Mutation trials on a nanobody against an IrrE N-terminal-like domain protein

The target is an IrrE N-terminal-like domain-containing protein from Bacteroidota.

Target sequence: MTKTIKNGQELAQAVVEQYGTTDPFLLAELAGIKVDYARWHPLSWGEYDSRSRSICLNLNAPIPLTEVLGHELGHYFAGEMMGRKCKRDEELIAGDFVQQLQFYCLSSNG

Starting nanobody, numbered sequentially along the chain: QVQLVESGGGSVQAGGSLRLSCAASGSISDFRSLGWFRQAPGKEREGVAALHLSYPAPYYADSVKGRFTVSLDNAKNTVYLQMNSLKPEDTALYYCAAKPRRSYYDSGSSGVDYWGQGTQVTVSA

Co-folded model of the target and the binder:
């Protein structure tokens, strides 16, 4: 791949091109990331554990779990596909990533 | 090292108001989320309210919705909990807590949270 991914929107494009889906749950499955569920305190709505390659979703989150999962996958794919120098902007990139996935989903329902 | 220092606790009669403050020694931008927890004697600690800095809406426990408001002052590195219409059931030790910003490059056991020492809130009937 010769293109440099510069932001979360381009990251989402690259991920969708590679995996063929905008669905965060299917993306997690195809990337080999386990998705678990729990009910725990509200400091975190989702957490990625790089050692076990898993994301745990908090069933008590006040937003859709697909959005929580998309955000955590944004962290994962930013690290895998954009490298360490994007670490400072990783939170912004993850937010833009999930926004772009949602945009693709709305456009494809037409 | 981050230190969280709560203040503003005290005793009030039912129906009263208190405002709790949590001053952080580090920059608020170093956190992913900040929030308030409480623990009454003999009970488990429970989440009361939380701000997640990447999301626009705060979290509130059902028991405090409409009565409590969490807010943030970035300039003062301070998180507030405004508590209105207080009930005796709100009597507890209130803790400020914060979760550090997390990166893909952090190892799997990096979820160390910071906790304050707590401030007592007592609501008389």
């Amino acid at each position: 791949m010769t293109k440099t991914i510069k932001n979360g929107q381009e990251l989402a494009q690259a991920v969708v091109e590679q995996y063929g889906t905008t669905d965060p749950f299917l993306l997690a499955e195809l990337a080999g990331i386990k998705v678990d569920y729990a009910r725990w305190h509200p400091l975190s709505w989702g957490e990625y554990d790089s050692r076990s390659r898993s994301i745990c979703l908090n069933l008590n989150a006040p937003i859709p779990l697909t959005e929580v999962l998309g955000h955590e996958l944004g962290h994962y794919f930013a690290g895998e596909m954009m490298g360490r120098k994007c670490k400072r902007d990783e939170e912004l990139i993850a937010g833009d990533f999930v926004q772009q996935l949602q945009f693709y989903c709305l456009s494809s329902n037409g | 090292q981050v230190q969280l220092v709560e203040s503003g606790g005290g005793s009030v009669q039912a129906g009263g108001s208190l405002r709790l403050s949590c001053a952080a020694s580090g920059s608020i931008s170093d956190f992913r989320s900040l929030g308030w927890f409480r623990q009454a004697p003999g009970k488990e600690r429970e989440g009361v309210a939380a701000l997640h800095l990447s999301y626009p809406a705060p979290y509130y426990a059902d028991s405090v919705k409409g009565r409590f408001t969490v807010s943030l002052d970035n300039a003062k590195n301070t998180v507030y909990l405004q508590m209105n219409s207080l009930k005796p059931e709100d009597t507890a030790l209130y803790y400020c807590a914060a979760k550090p910003r997390r990166s893909y490059y952090d190892s799997g056991s990096s979820g160390v949270d910071y906790w304050g020492q707590g401030t007592q809130v007592t609501v008389s009937a």

All structures and binding effects here are computed and would need experiments to confirm them.

Trial 1. Computed for Tyr105Gly: weaker binding than the starting design, which is the first reference. In CDR3, Tyr105 hydrogen-bonds to the backbone of target Gly79, Gly83 and Arg84 and lies against Gly83, Arg84 and Lys87. Glycine keeps no steady contact, so the large polar ring seems useful here.

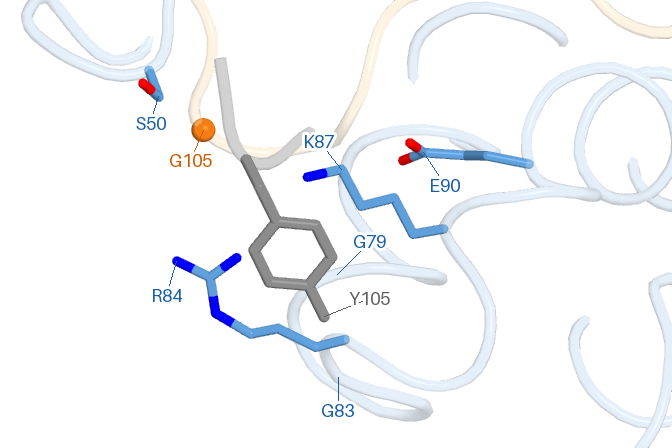
Tyr105Gly near target Gly79, Gly83, Arg84 and Lys87, with the old side chain gray, the new one orange and target residues blue. In every panel, a dashed line is a polar contact in that particular model; some don't hold up in repeat predictions, and the text doesn't count them.

Trial 2. The Arg101Leu variant is predicted to bind more strongly, and it becomes the reference. This CDR3 arginine only grazes target Glu91, whereas leucine rests against Lys87, Arg88 and Glu91. It plausibly suits the hydrocarbon stems of these side chains while removing a positive charge near two basic residues. Binder Asp106 also gains a salt bridge to target Lys87, although Tyr105 gives up some contacts.

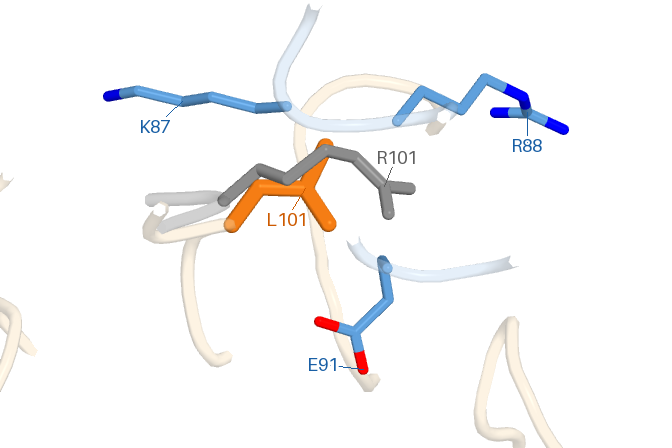
Arg101Leu beside target Lys87, Arg88 and Glu91.

Trial 3. Judged against the reference, the predicted hold of the Tyr104Gly, Asp113Glu variant is looser. In CDR3, Tyr104 nestles among target Tyr48, His75, Tyr76, Gly79 and Glu80 and hydrogen-bonds to Glu80. Glycine offers only backbone bonds, to target Ser50 and Glu90. Glu113 keeps the aspartate's bond to target His41 and also reaches Leu43. The missing ring is the likelier cause, but the pair does not isolate it.

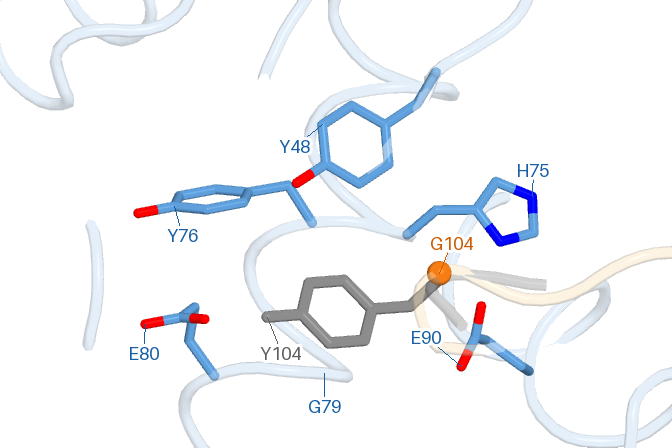
Tyr104Gly with target Tyr48, His75, Tyr76, Gly79, Glu80 and Glu90.

Trial 4. When Tyr104Ala is applied, contact with the target is expected to weaken. Alanine preserves the backbone hydrogen bond to target Glu90 but none of the ring's contacts. With only one mutation present, the loss points to the tyrosine side chain, whose partly aromatic site a methyl group cannot fill.

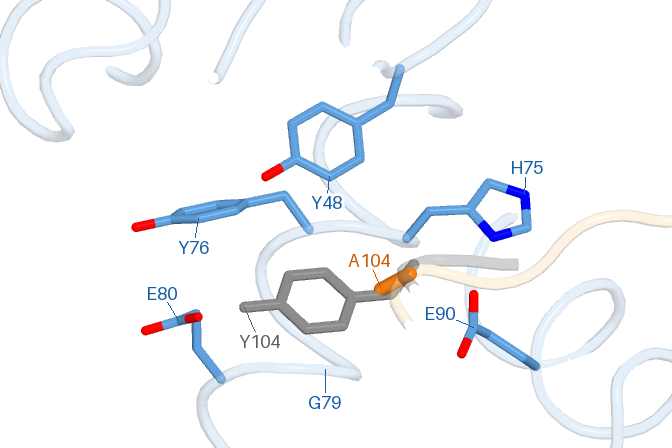
Tyr104Ala with target Tyr48, His75, Tyr76, Gly79, Glu80 and Glu90.

Trial 5. Given Ser103Asp and Tyr104Glu, predicted binding drops sharply. Asp103 only brushes target Lys87, which the serine lay against, and Glu104 finds no lasting partner. Binder Asp106 loses its links to target Ser50 and Lys87. Beyond removing the ring, the pair adds negative charge near target Glu80 and Glu90, which may explain the larger loss.

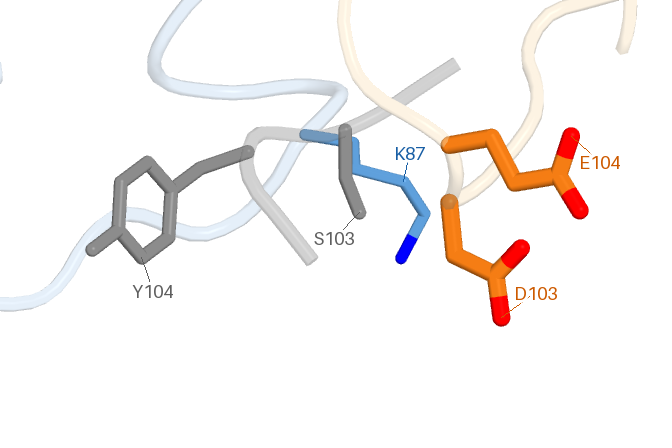
Tyr104Glu and Ser103Asp near target Lys87, with the old binder laid onto the new pose.

Trial 6. Computed for Ala97Tyr: weaker binding. At the base of CDR3, alanine just reaches target Leu43, while tyrosine presses against both His41 and Leu43. However, binder Ser33 loses its contacts with Leu43, and framework Phe37 loses target Pro42. The ring appears to displace existing interactions around this target loop.

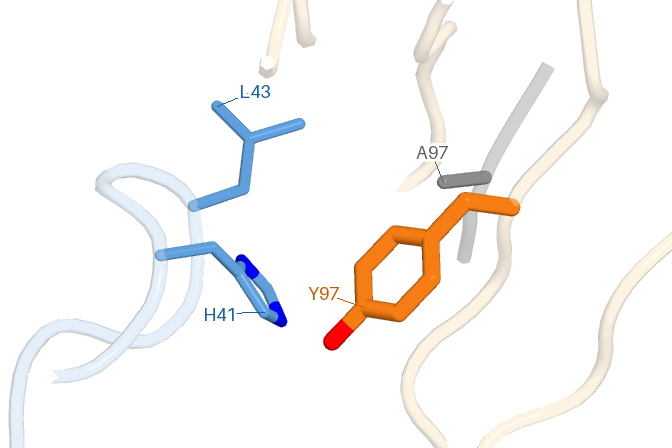
Ala97Tyr beside target His41 and Leu43.

Trial 7. The Arg32His, Tyr105Gln variant is predicted to bind less strongly. In CDR1, Arg32 forms salt bridges with target Glu47, Glu72 and Glu91 and a hydrogen bond to the Gly46 backbone. Histidine, shorter and mostly neutral, makes only faint contact with Leu43 and Glu91. Gln105 likewise retains little of the tyrosine's contact with target Arg84. Either loss could account for the result.

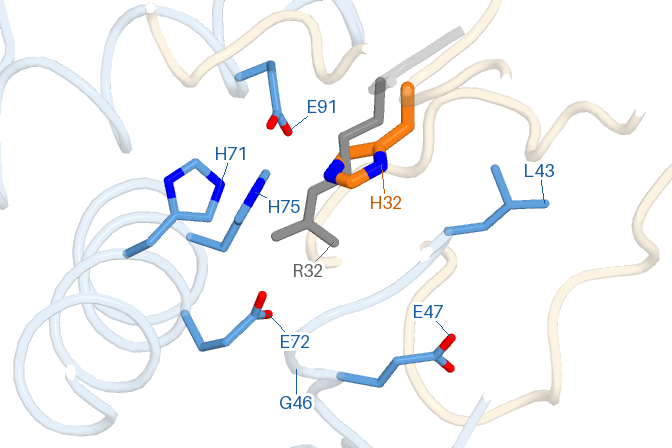
Arg32His with target Gly46, Glu47, Glu72 and Glu91.

Trial 8. With Pro58Thr and Ser110Pro, the modelled hold is firmer than the reference's, and both mutations are carried forward. In CDR2, Thr58 lightly touches target Trp45 and Pro62, where proline had no steady contact. In CDR3, Pro110 trades the serine's contact with target Glu47 for a slight one with Arg51. The gain may come from reshaped loops: binder Ala57 now meets target Trp45, and Ser107 meets Tyr48 and pairs backbones with Ser50. Neither mutation can be credited alone.

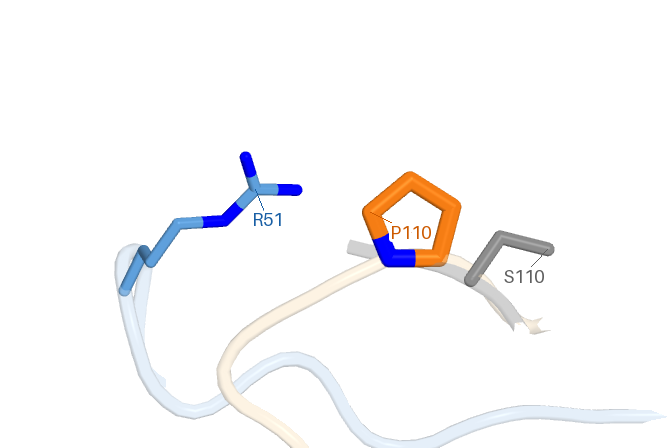
Ser110Pro near target Arg51, with the old binder laid onto the new pose.

Trial 9. When Ser33Ala and Leu53Arg are applied, binding is expected to weaken. In CDR1, Ala33 stays against target Leu43 but lacks the hydroxyl that bonded to its backbone. CDR2 position 53 has no stable target contact as either residue. Binder Ala57 and Ser107 lose their recent contacts with target Trp45 and Tyr48, so part of the cost may be indirect.

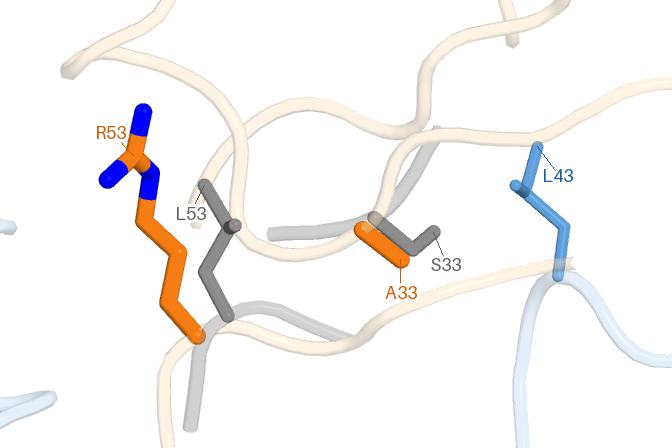
Ser33Ala and Leu53Arg, with target Leu43.

Trial 10. Given Ser33Ala and Pro100Ala, predicted binding rises, and this variant becomes the reference. Ala33 again touches target Leu43 without the hydrogen bond, which is evidently dispensable in this setting. Position 100 makes no steady contact before or after, but removing proline may let CDR3 settle differently. Binder Ser103 gains contact with target Lys87, Tyr105 with Ser50, and Tyr55 with Glu67. The contrast with trial 9 suggests that the partner mutation matters, while the effect of Ser33Ala alone remains unknown.

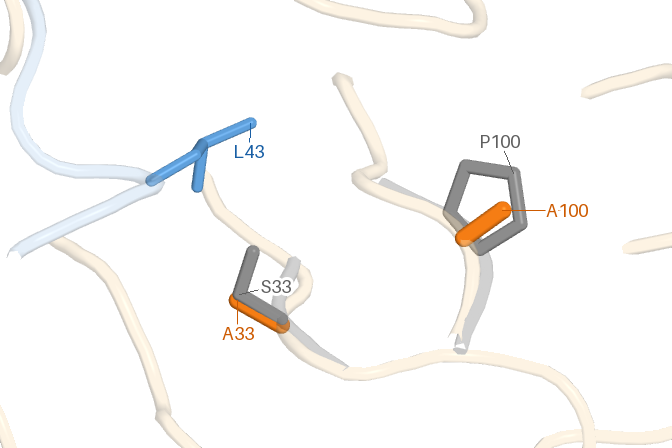
Ser33Ala and Pro100Ala, with target Leu43.

Trial 11. Computed for Arg32Tyr with Ser103Lys: much weaker binding. Tyr32 lies against target Ser44 and Glu91 but replaces neither the salt bridge to Glu72 nor the bond to the Gly46 backbone. Lys103 touches target Cys86 and Lys87 while bringing its positive charge close to Arg84. A lost attraction and a new repulsion may be adding up.

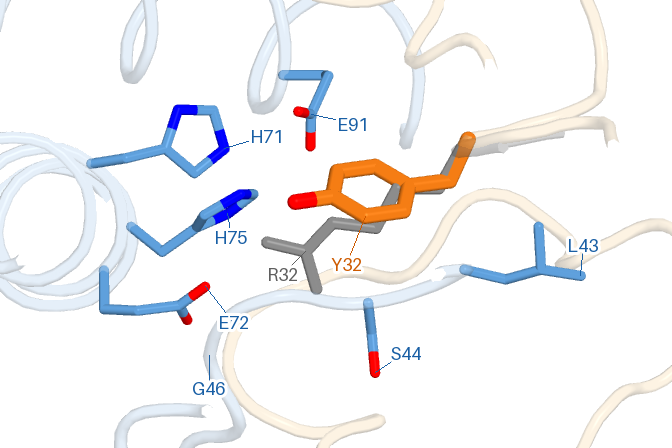
Arg32Tyr with target Ser44, Gly46, Glu72 and Glu91.

Trial 12. The Ala50Phe variant is expected to bind less strongly. This CDR2 alanine only skims target Pro42 and Leu43, and phenylalanine covers them more fully. Yet binder Phe37 loses Pro42, and Asp106 and Gly108 lose backbone bonds to target Ser50 and Asp49. As in trial 6, an added ring seems to crowd a region that is already occupied.

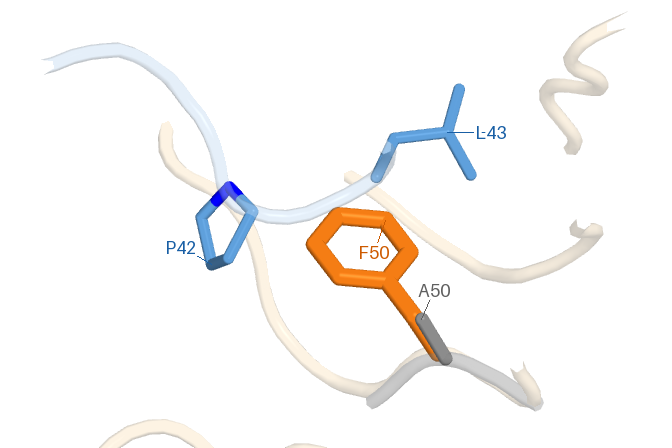
Ala50Phe beside target Pro42 and Leu43.

Trial 13. Judged against the reference, the predicted hold of the Gly35Glu, Leu101Asn variant is far looser. No reliable pose emerges, so its contacts cannot be described. In the reference, CDR1 Gly35 sits at the edge of target Leu43, and Leu101 rests on Lys87, Arg88 and Glu91. A charge beside Leu43 and the loss of the nonpolar leucine are both plausible causes.

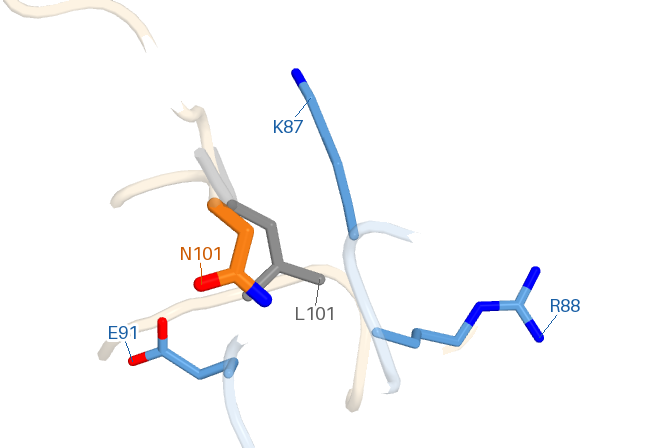
Leu101Asn with target Lys87, Arg88 and Glu91.

Trial 14. When Arg32Phe and Asp106Ser are applied, the modelled binding weakens. Phe32 meets target Trp45 and Glu91 but cannot pair with Glu72 or bond to Gly46 as arginine does. In CDR3, Ser106 loses the aspartate's salt bridge to target Lys87 and its backbone bonds to Ser50. Two charge pairs disappear together, leaving their separate costs unresolved.

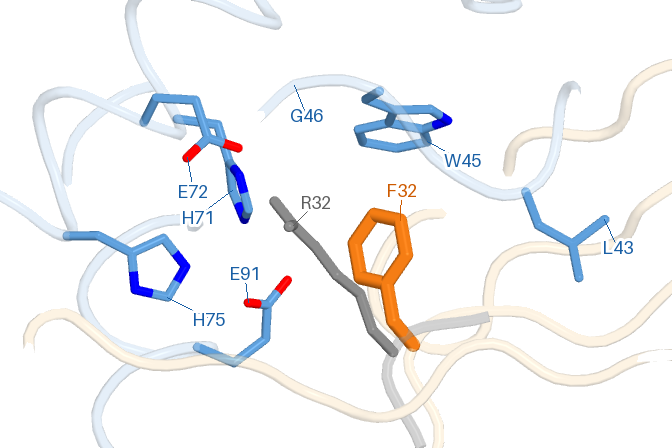
Arg32Phe with target Trp45, Gly46, Glu72 and Glu91.

Trial 15. Given Tyr59Pro and Tyr105Thr, predicted binding falls steeply. In CDR2, Pro59 keeps the tyrosine's contacts with target Pro42 and Pro62 and adds Trp45. Thr105 loses target Arg84 and the backbone bond to Ser50, and neighboring Asp106 also loses its bonds to Ser50. This loosening of CDR3 may be responsible, though proline could also strain the CDR2 backbone.

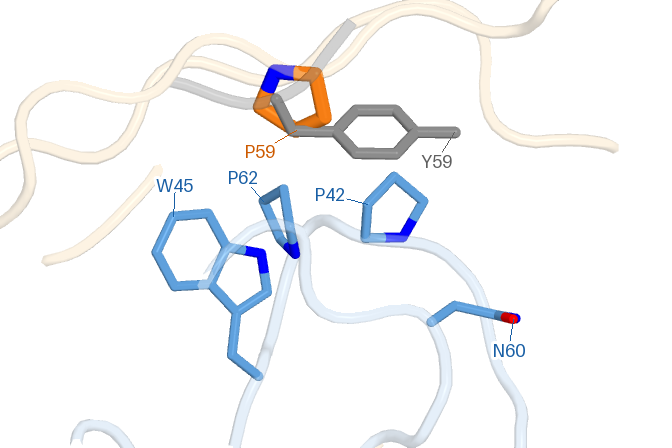
Tyr59Pro with target Pro42, Trp45 and Pro62.

Trial 16. Computed for Tyr105Val: weaker binding. Valine still touches target Arg84, but the backbone bond to Ser50 is gone. Binder Lys99 loses its salt bridge to target Glu47, although Arg32 gains one, and Ser103 leaves Lys87. Together with the glycine, glutamine and threonine variants, this suggests that tyrosine helps position CDR3 in a way that smaller side chains do not.

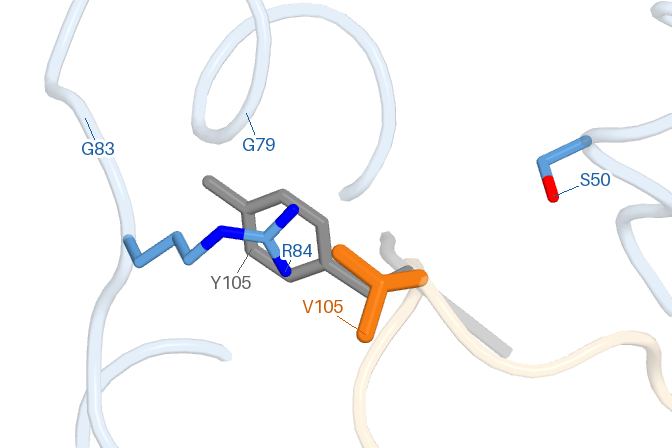
Tyr105Val with target Ser50, Gly79, Gly83 and Arg84.

Trial 17. The Tyr55Trp, Asp106Gln variant is predicted to bind less strongly. In CDR2, Trp55 keeps the tyrosine's contacts with target Trp45, Ile63 and His71 and exchanges Glu67 for Val68. Neutral Gln106 only grazes target Lys87, with no salt bridge and no backbone bonds to Ser50. The larger change in contacts is at 106, but a cost from tryptophan cannot be excluded.

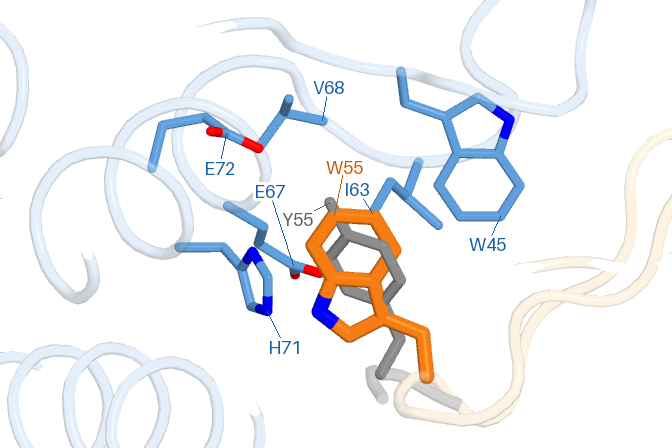
Tyr55Trp with target Trp45, Ile63, Glu67, Val68 and His71.

The best design is the one from trial 10, carrying Ser33Ala, Pro58Thr, Pro100Ala, Arg101Leu and Ser110Pro. It has a confidently modelled interface and is predicted to bind far better than the starting nanobody.

Final sequence: QVQLVESGGGSVQAGGSLRLSCAASGSISDFRALGWFRQAPGKEREGVAALHLSYPATYYADSVKGRFTVSLDNAKNTVYLQMNSLKPEDTALYYCAAKALRSYYDSGSPGVDYWGQGTQVTVSA

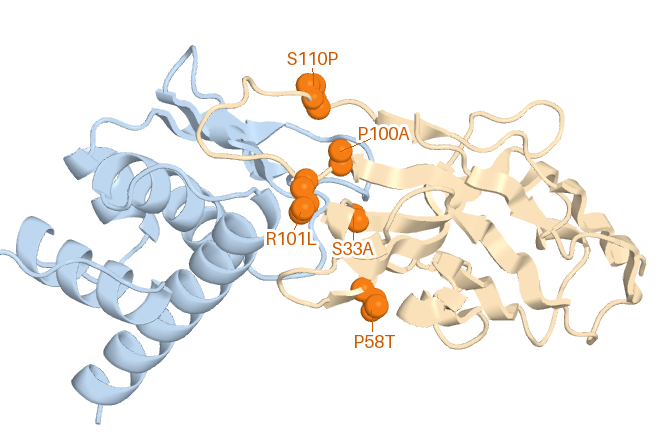
The whole final complex, with the target pale blue, the binder pale orange and the side chains that differ from the start as orange spheres.

The predictions favor a binder that keeps two tyrosines in CDR3: Tyr104 among target Tyr48, His75, Tyr76, Gly79 and Glu80, and Tyr105 against Arg84. They also favor nonpolar leucine over arginine at 101, along target Lys87, Arg88 and Glu91. Single mutations support all three preferences. Complementary charges appear useful too, with binder Arg32 facing target Glu72 and Asp106 facing Lys87, although these were changed only alongside other mutations.

The target loop from His41 to Trp45 is covered by binder Ala33, Phe37, His52, Tyr55 and Tyr59, while the binder backbone from 105 to 109 bonds to target Glu47, Asp49 and Ser50. Around that loop, the predictions favor leaving binder positions 50 and 97 small, since aromatic rings there add local contacts but displace others. They weigh against shrinking either CDR3 tyrosine and, less certainly, against placing acids at 103 and 104, lysine at 103 near target Arg84, or glutamate at 35 beside target Leu43.